# A nanobody interface on the toxin RelE

The binder covers a largely helical face of RelE, an addiction module toxin from Gammaproteobacteria, along with an adjoining strand and loop. The surface mixes hydrophobic side chains with acidic and basic ones.

Target sequence: MRVFITDDFAKFMSKTLLSNADIMQVAAEVNSGLFDADLGGVLKKRIGAKGISKRDANRSIIALKRDDRIYFIDGWRKADVSKTGKEIPDKLLDAYRLVGRSLLAANEQQIQKDIQAGLLIEVGSER

Starting nanobody (VHH): QVQLVESGGGLVQAGGSLRLSCAASGYTDSIFIMGWYRQAPGKERELVAGIFTSSGSAYYADSVKGRFTISRDNAKNTVYLQMNSLKPEDTAVYYCAAFTRRGGFSDYWGQGTQVTVSS

Predicted structure:
């Protein structure tokens, strides 16, 4: 299983104190089919602290999966999207699907180019 | 509140080029994605290209990949769509869109700019 995050998702992780270990655990759950919604290949998953539920701990993330690759492309805290009943607009979902088609079609050369450009980070490749 | 103003549309011969601009004003700090959509007569509005405002990562519909380039001037809150090798099938009203999350998900749209590609 290979796990990638976008630069935007890395900023979300830093702001919300999510570690690489946390994200590797979320990726294992996604890989096993544990996510809250499949929105036409765009996977939405809610994450929180295990055994402790606080408003600030509740987060939603957008993941993409193909074979052994998991990409995290966006995320937000529930508090940052404070309006109740707001769903992802259909036209925003189109944008996530477009990102998904592009990332999931990339070969290894394009993946490494995106990493060199700082647009992607591979999680768990650290030494 | 975000306002979007498109410009740069017009009539062009097939094989030609146009550059669209979209200037964002108002409360622009919470914009996290900007994009270009188009709507041909009798068809649904479709996404053409999108860009994440923080990373600058850009993504394209298959029908325009290799011909269109989206870019962003962060200092001016302006996105551009460079459209090359235009085809009659690209004829549509082109809309700029911006998406925000603060205070709930919201989308903002320009009034559109007509692009007409003659054979």
């Amino acid at each position: 299983m290979r796990v990638f995050i976008t630069d935007d998702f890395a900023k979300f992780m830093s702001k919300t104190l999510l570690s690489n270990a946390d994200i590797m655990q979320v990726a294992a759950e996604v890989n096993s089919g544990l996510f809250d919604a499949d929105l036409g290949g765009v996977l939405k998953k809610r994450i929180g602290a295990k055994g402790i539920s606080k408003r600030d701990a509740n987060r939603s993330i957008i993941a993409l999966k193909r074979d052994d690759r998991i990409y995290f492309i966006d995320g937000w805290r529930k508090a940052d999207v404070s309006k109740t009943g707001k769903e992802i607009p259909d036209k925003l979902l189109d944008a996530y699907r477009l990102v998904g088609r592009s990332l999931l079609a990339a070969n290894e050369q394009q993946i490494q180019k995106d990493i060199q450009a700082g647009l992607l980070i591979e999680v768990g490749s650290e030494r | 509140q975000v306002q979007l103003v498109e410009s740069g549309g017009g009539l062009v011969q097939a094989g030609g080029s146009l550059r669209l601009s979209c200037a964002a004003s108002g409360y622009t700090d919470s914009i996290f994605i900007m994009g270009w959509y188009r709507q041909a007569p009798g068809k649904e509005r479709e996404l053409v290209a999108g860009i994440f405002t923080s990373s600058g990562s850009a993504y394209y519909a298959d029908s325009v990949k290799g011909r269109f380039t989206i870019s962003r001037d962060n200092a001016k809150n302006t996105v551009y769509l460079q459209m090359n090798s235009l085809k009659p099938e690209d004829t549509a009203v082109y809309y700029c869109a911006a998406f925000t999350r603060r205070g709930g998900f919201s989308d903002y749209w320009g009034q559109g700019t007509q692009v007409t590609v003659s054979s």

All structures here are predicted, and every effect comes from comparing those models, with nothing measured. Numbering runs sequentially along each chain and follows no antibody scheme. Mutations are always in the binder. Each variant is built on the best design so far, the incumbent, and its mutations are kept only if it comes out ahead.

## CDR1 and CDR2 at the helices

The first mutation is I33F, in CDR1, where the isoleucine only grazes target L92 and Y96. As a result, the model predicts a large gain in affinity, and this variant becomes the incumbent. F33 rests against target A95, while binder S54 and S55 add contacts with target D7, D8 and K11. The larger ring probably fills space beside the small alanine and helps seat CDR2.

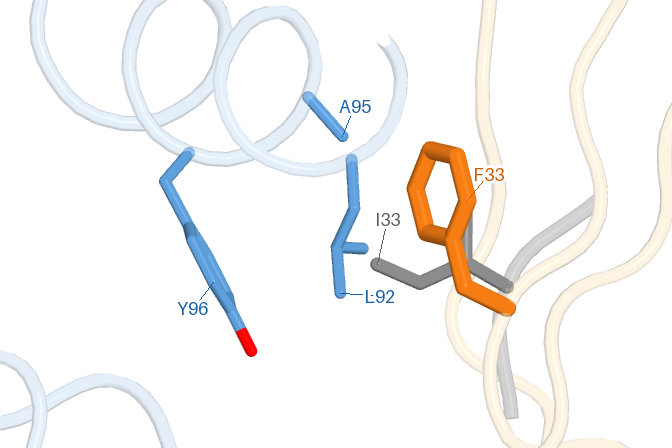
I33F near target L92, A95 and Y96, with the old side chain gray, the new one orange and target residues blue. Dashes in these pictures mark polar contacts in a single prediction; the description keeps to bonds found in a majority of the models.

G50K replaces a CDR2 glycine that lies just within reach of target L98. When it is applied, contact with the target should weaken sharply. The model finds no reliable placement for the binder, plausibly because a long, charged side chain cannot fit against this hydrophobic stretch of helix.

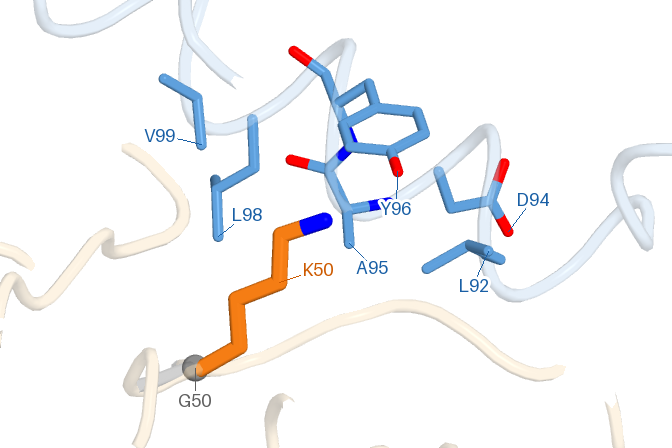
G50K laid onto the earlier design's pose, near target A95, L98 and V99.

## CDR2 and CDR3 across the site

The next variant combines F52W, R102L and S106D. Binder F52 lies against target D8, Y96 and V99, R102 brushes target D80, and S106 has no lasting contact. With all three introduced, predicted binding stays about the same. W52 keeps Y96 and V99 but loses D8, L102 remains marginal, and D106 forms a salt bridge with target K86. The changes may each be neutral, or they may offset one another.

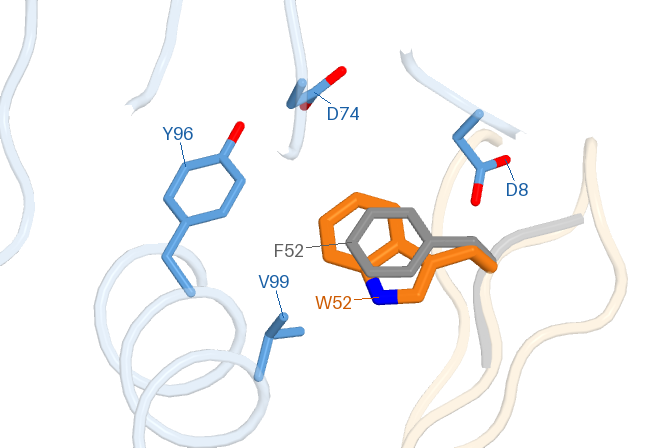
F52W with target D8, D74, Y96 and V99.

G103S alters a CDR3 glycine whose backbone hydrogen-bonds to that of target D80. If tested, it should come out level with the incumbent. The serine trades that bond for light contact with target V81, S82 and K83, apparently an even exchange.

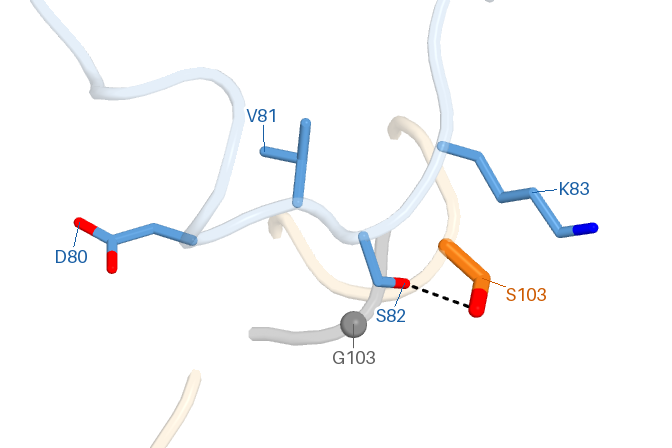
G103S beside target D80, V81, S82 and K83.

## Positions 33 and 34, and CDR3 position 106

F33S removes the ring that rests on target A95. The resulting complex is predicted to bind far less tightly than the incumbent, and its arrangement is uncertain. Serine, isoleucine and phenylalanine rank in order of size here, which suggests that the position needs hydrophobic bulk.

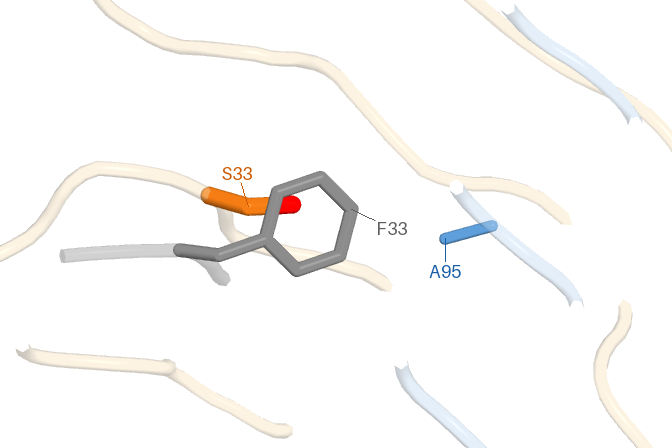
F33S next to target A95.

S106Y changes a CDR3 serine that makes no consistent contact with RelE. The mutation brings a gain in predicted affinity and joins I33F in the incumbent. The tyrosine has no regular partner either, and binder R101 loses a hydrogen bond to the backbone of target G75, so the contacts do not explain the gain.

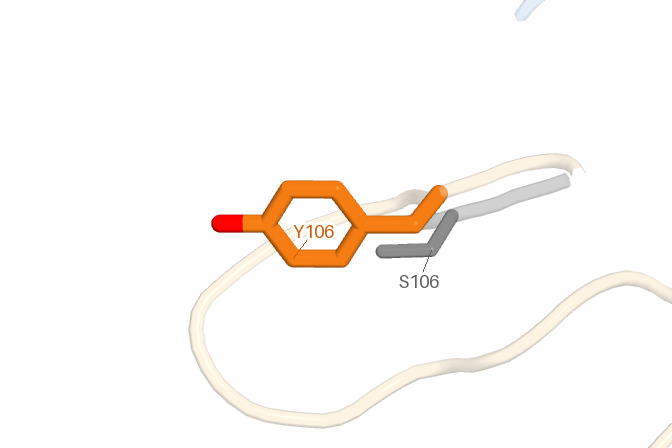
S106Y, with no target residue close enough to draw.

M34S replaces a CDR1 methionine that does not engage the target. When it is applied, contact with the target should persist at about the same strength, so the incumbent stands. S34 also stays out of the interface, and although binder F52 loses target Y96, that contact seems dispensable.

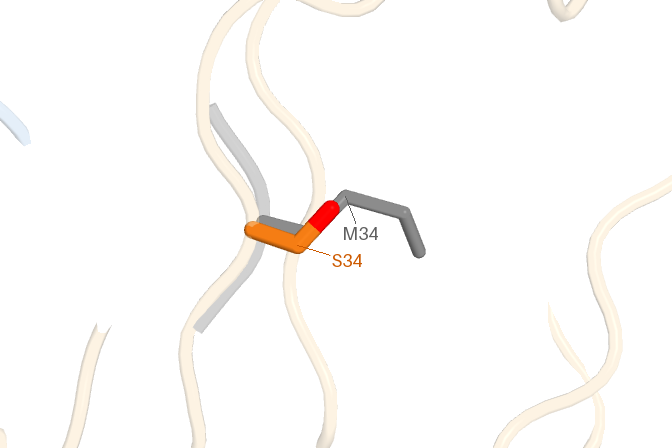
M34S, with no target residue within drawing range.

## Position 52 and the CDR3 loop

F52Y adds a hydroxyl to the ring that meets target D8, Y96 and V99. With it in the binder, binding is expected to weaken greatly. Y52 retains D8 and V99 but not Y96, while binder Y59 gains target S102 and L103. Since losing Y96 is harmless in the M34S variant, the likelier cost is a polar hydroxyl in a partly hydrophobic site.

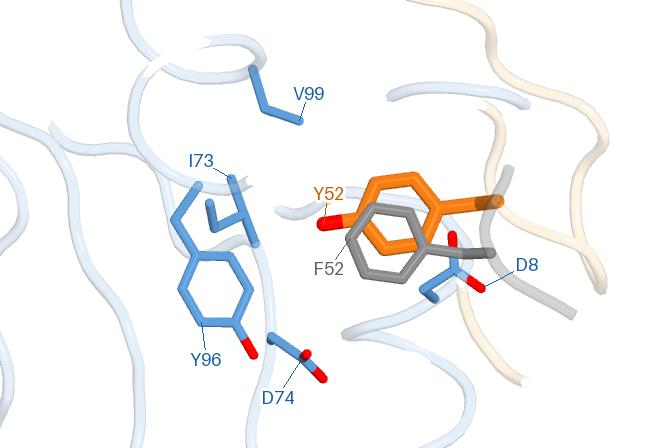
F52Y among target D8, I73, D74, Y96 and V99.

M34S returns together with F105L and D107E. Binder F105 spans target W76, V81, I88, P89 and L92, whereas M34 and D107 have no stable contacts. If tested, this variant should come out ahead, and all three mutations pass into the incumbent.

L105 lies against target E87 and P89, with a backbone hydrogen bond to target T84. E107 skims target P89 and K91, and S34 remains uninvolved. Binder G103 gains a backbone bond with target S82, R101 bonds to target Y96, and Y59 reaches target S102, while F52 lets go of Y96. CDR3 seems to settle more closely along the target's loop. M34S alone is neutral, which points to the CDR3 pair, but their effects are not separated.

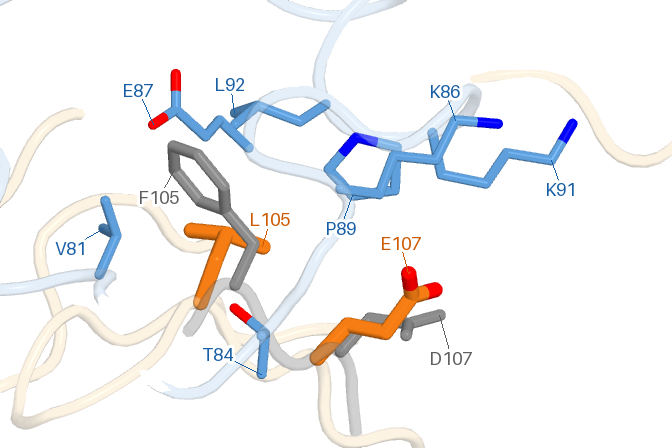
F105L and D107E with target V81, T84, K86, E87, P89, K91 and L92.

## The patch around target L92

F32I replaces the CDR1 ring that leans on target L92. A large amount of predicted affinity is lost as a result. I32 makes no dependable contact, and binder F33 takes up L92. Despite some new contacts elsewhere, R101 loses its bond to target Y96 and G103 its bonds to target D80 and S82. The ring may both cover L92 and brace CDR3.

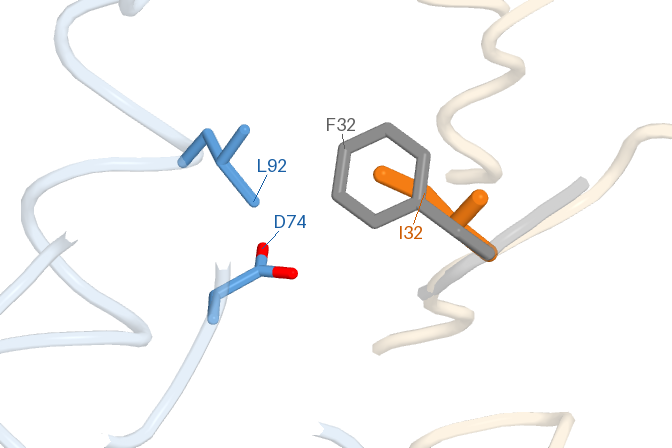
F32I near target D74 and L92.

F99D changes a CDR3 phenylalanine that sits against target K91 and L92. When it is applied, contact with the target should weaken severely. No trustworthy complex emerges. Aspartate could in principle pair with the lysine, but losing the ring and placing a charge beside L92 probably costs much more.

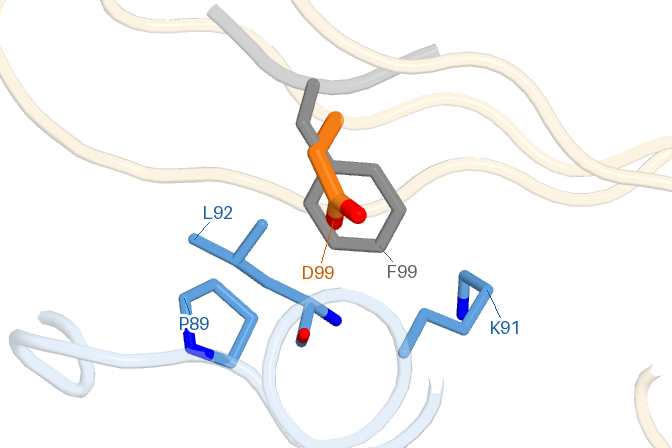
F99D with target P89, K91 and L92.

F32L puts leucine in place of the ring at target L92. If it is introduced, modelled binding becomes much weaker. L32 only brushes target D74, and although binder L105 picks up L92, R101 loses target V81 and Y96, and G103 loses target D80. As with isoleucine, hydrophobicity seems insufficient without the ring's reach and flat shape.

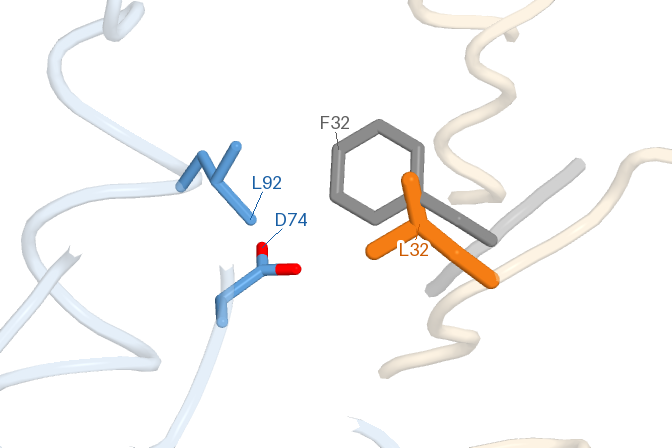
F32L near target D74 and L92.

F32M comes with the CDR2 mutations S55D and Y59R. Binder F32 touches target L92, S55 contacts target D7 and hydrogen-bonds to D8, and Y59 covers target L98, V99 and S102. The variant should finish far behind the incumbent. The model cannot dock it convincingly, and no single mutation can be blamed. Each is suspect: M32 lacks the ring, D55 brings an acid toward acidic residues, and R59 puts charge on a hydrophobic patch.

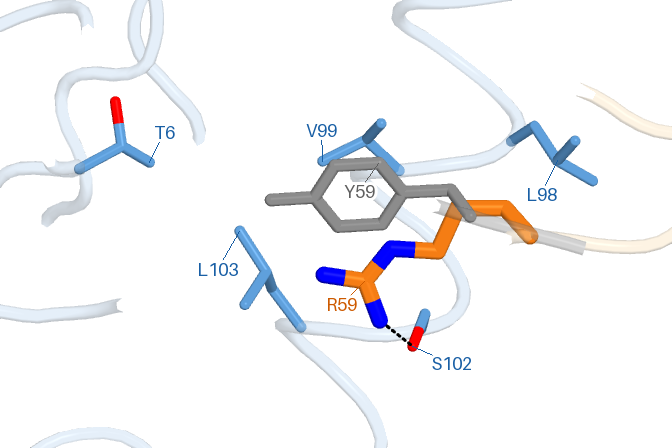
Y59R with target T6, L98, V99, S102 and L103.

## CDR3 along the target loop, and position 52

L105S shortens the residue that contacts target E87 and P89 and bonds through its backbone to target T84. This complex is predicted to bind less tightly than the incumbent. S105 merely grazes target S82, and binder G103 loses its backbone bonds to target D80, S82 and K83. A sizeable hydrophobic side chain probably holds CDR3 where those bonds can form.

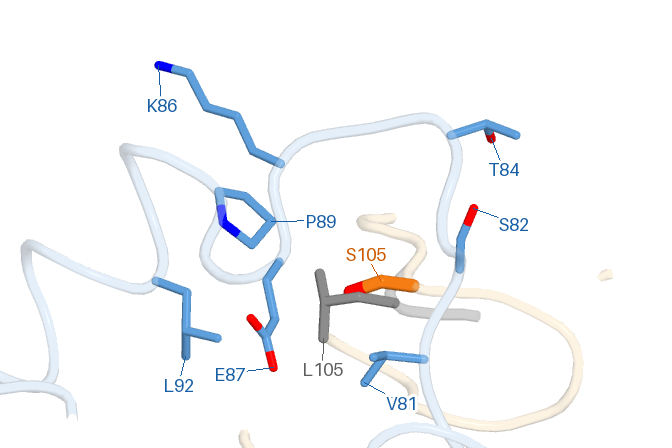
L105S beside target S82, T84, E87 and P89.

T100V swaps a hydroxyl for a methyl at a CDR3 position with no persistent target contact. Predicted affinity is neither gained nor lost. The valine also stays clear of RelE, and its similar shape presumably leaves the loop undisturbed.

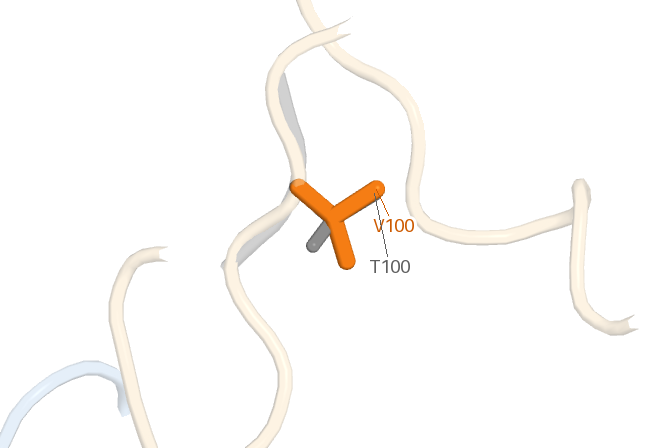
T100V, with no target residue near enough to show.

F52S, G104Q and E107A are made together. Binder F52 meets target D8 and V99, G104 shares a backbone hydrogen bond with target D80, and E107 lightly touches target P89 and K91. With these applied, contact with the target should weaken drastically. The binder's position becomes uncertain. Removing the ring or crowding the loop with glutamine could explain this, but the three changes cannot be disentangled.

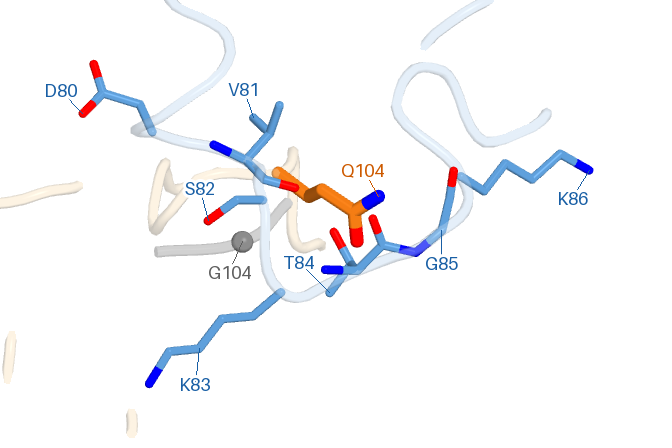
G104Q laid onto the earlier design's pose, beside target residues D80 through K86.

F52Y is tried again, now on the incumbent with the altered CDR3, where F52 touches target D8 and V99. With the hydroxyl introduced, binding is expected to weaken, though less severely than before. Y52 keeps both partners, but binder G103 loses its bonds to target D80 and S82, and S54 changes how it bonds to target K11. A poorly accommodated hydroxyl may shift the binder enough to disturb CDR3.

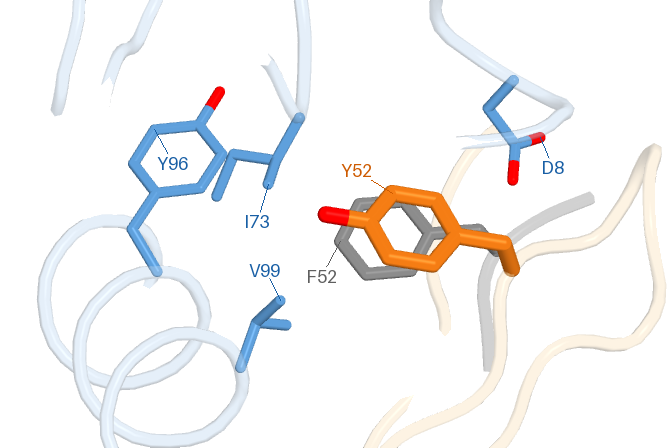
F52Y among target D8, I73, Y96 and V99.

Y106R replaces a tyrosine that, in this incumbent, rests on target T84. If tested, it should fall behind the incumbent. R106 finds no steady partner, and binder G103 loses its bonds to target D80, S82 and K83. The ring may steady CDR3, whereas a positive charge may be unwelcome near target K83 and K86.

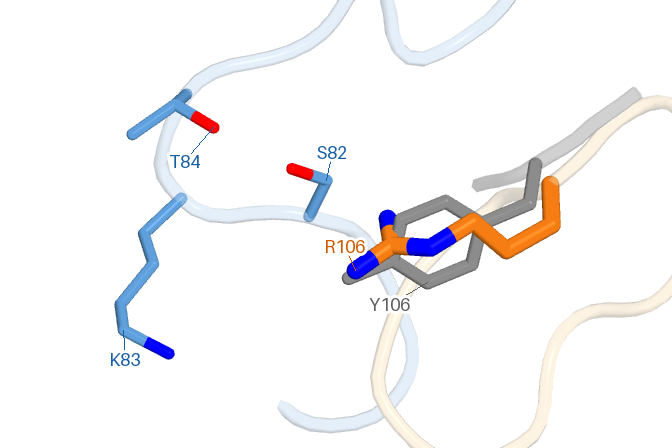
Y106R near target S82, K83 and T84.

## The complete interface

The best design carries I33F, M34S, F105L, S106Y and D107E. It is predicted to bind far better than the starting nanobody, and its interface is modelled with confidence.

Final sequence: QVQLVESGGGLVQAGGSLRLSCAASGYTDSIFFSGWYRQAPGKERELVAGIFTSSGSAYYADSVKGRFTISRDNAKNTVYLQMNSLKPEDTAVYYCAAFTRRGGLYEYWGQGTQVTVSS

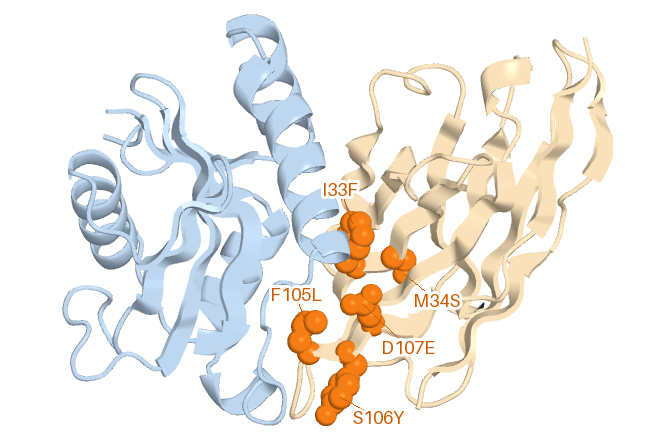
The whole final complex, with the target pale blue, the binder pale orange and side chains that differ from the start as orange spheres.

## What RelE wants from a binder

The predictions favor aromatic rings against the target helix running from K91 to S102. Phenylalanine suits binder position 32 at target L92, 33 at A95, 99 at K91 and L92, and 52 at V99 and D8. Binder Y59 and framework residues Y37, R45, L47 and W109 also contact this helix, though none is varied alone.

Along the target loop, the predictions favor a CDR3 that can pair backbone to backbone, here through G103 and G104, supported by a hydrophobic residue at 105 and tyrosine at 106. The main polar side-chain contacts are binder R101 with target D74 and Y96, and binder S55 with target D8, neither tested in isolation.

The models argue against branched aliphatic residues at 32, serine at 33 or 105, lysine at 50, tyrosine at 52, aspartate at 99 and arginine at 106. Positions 34 and 100 sit outside the interface and tolerate the substitutions tried.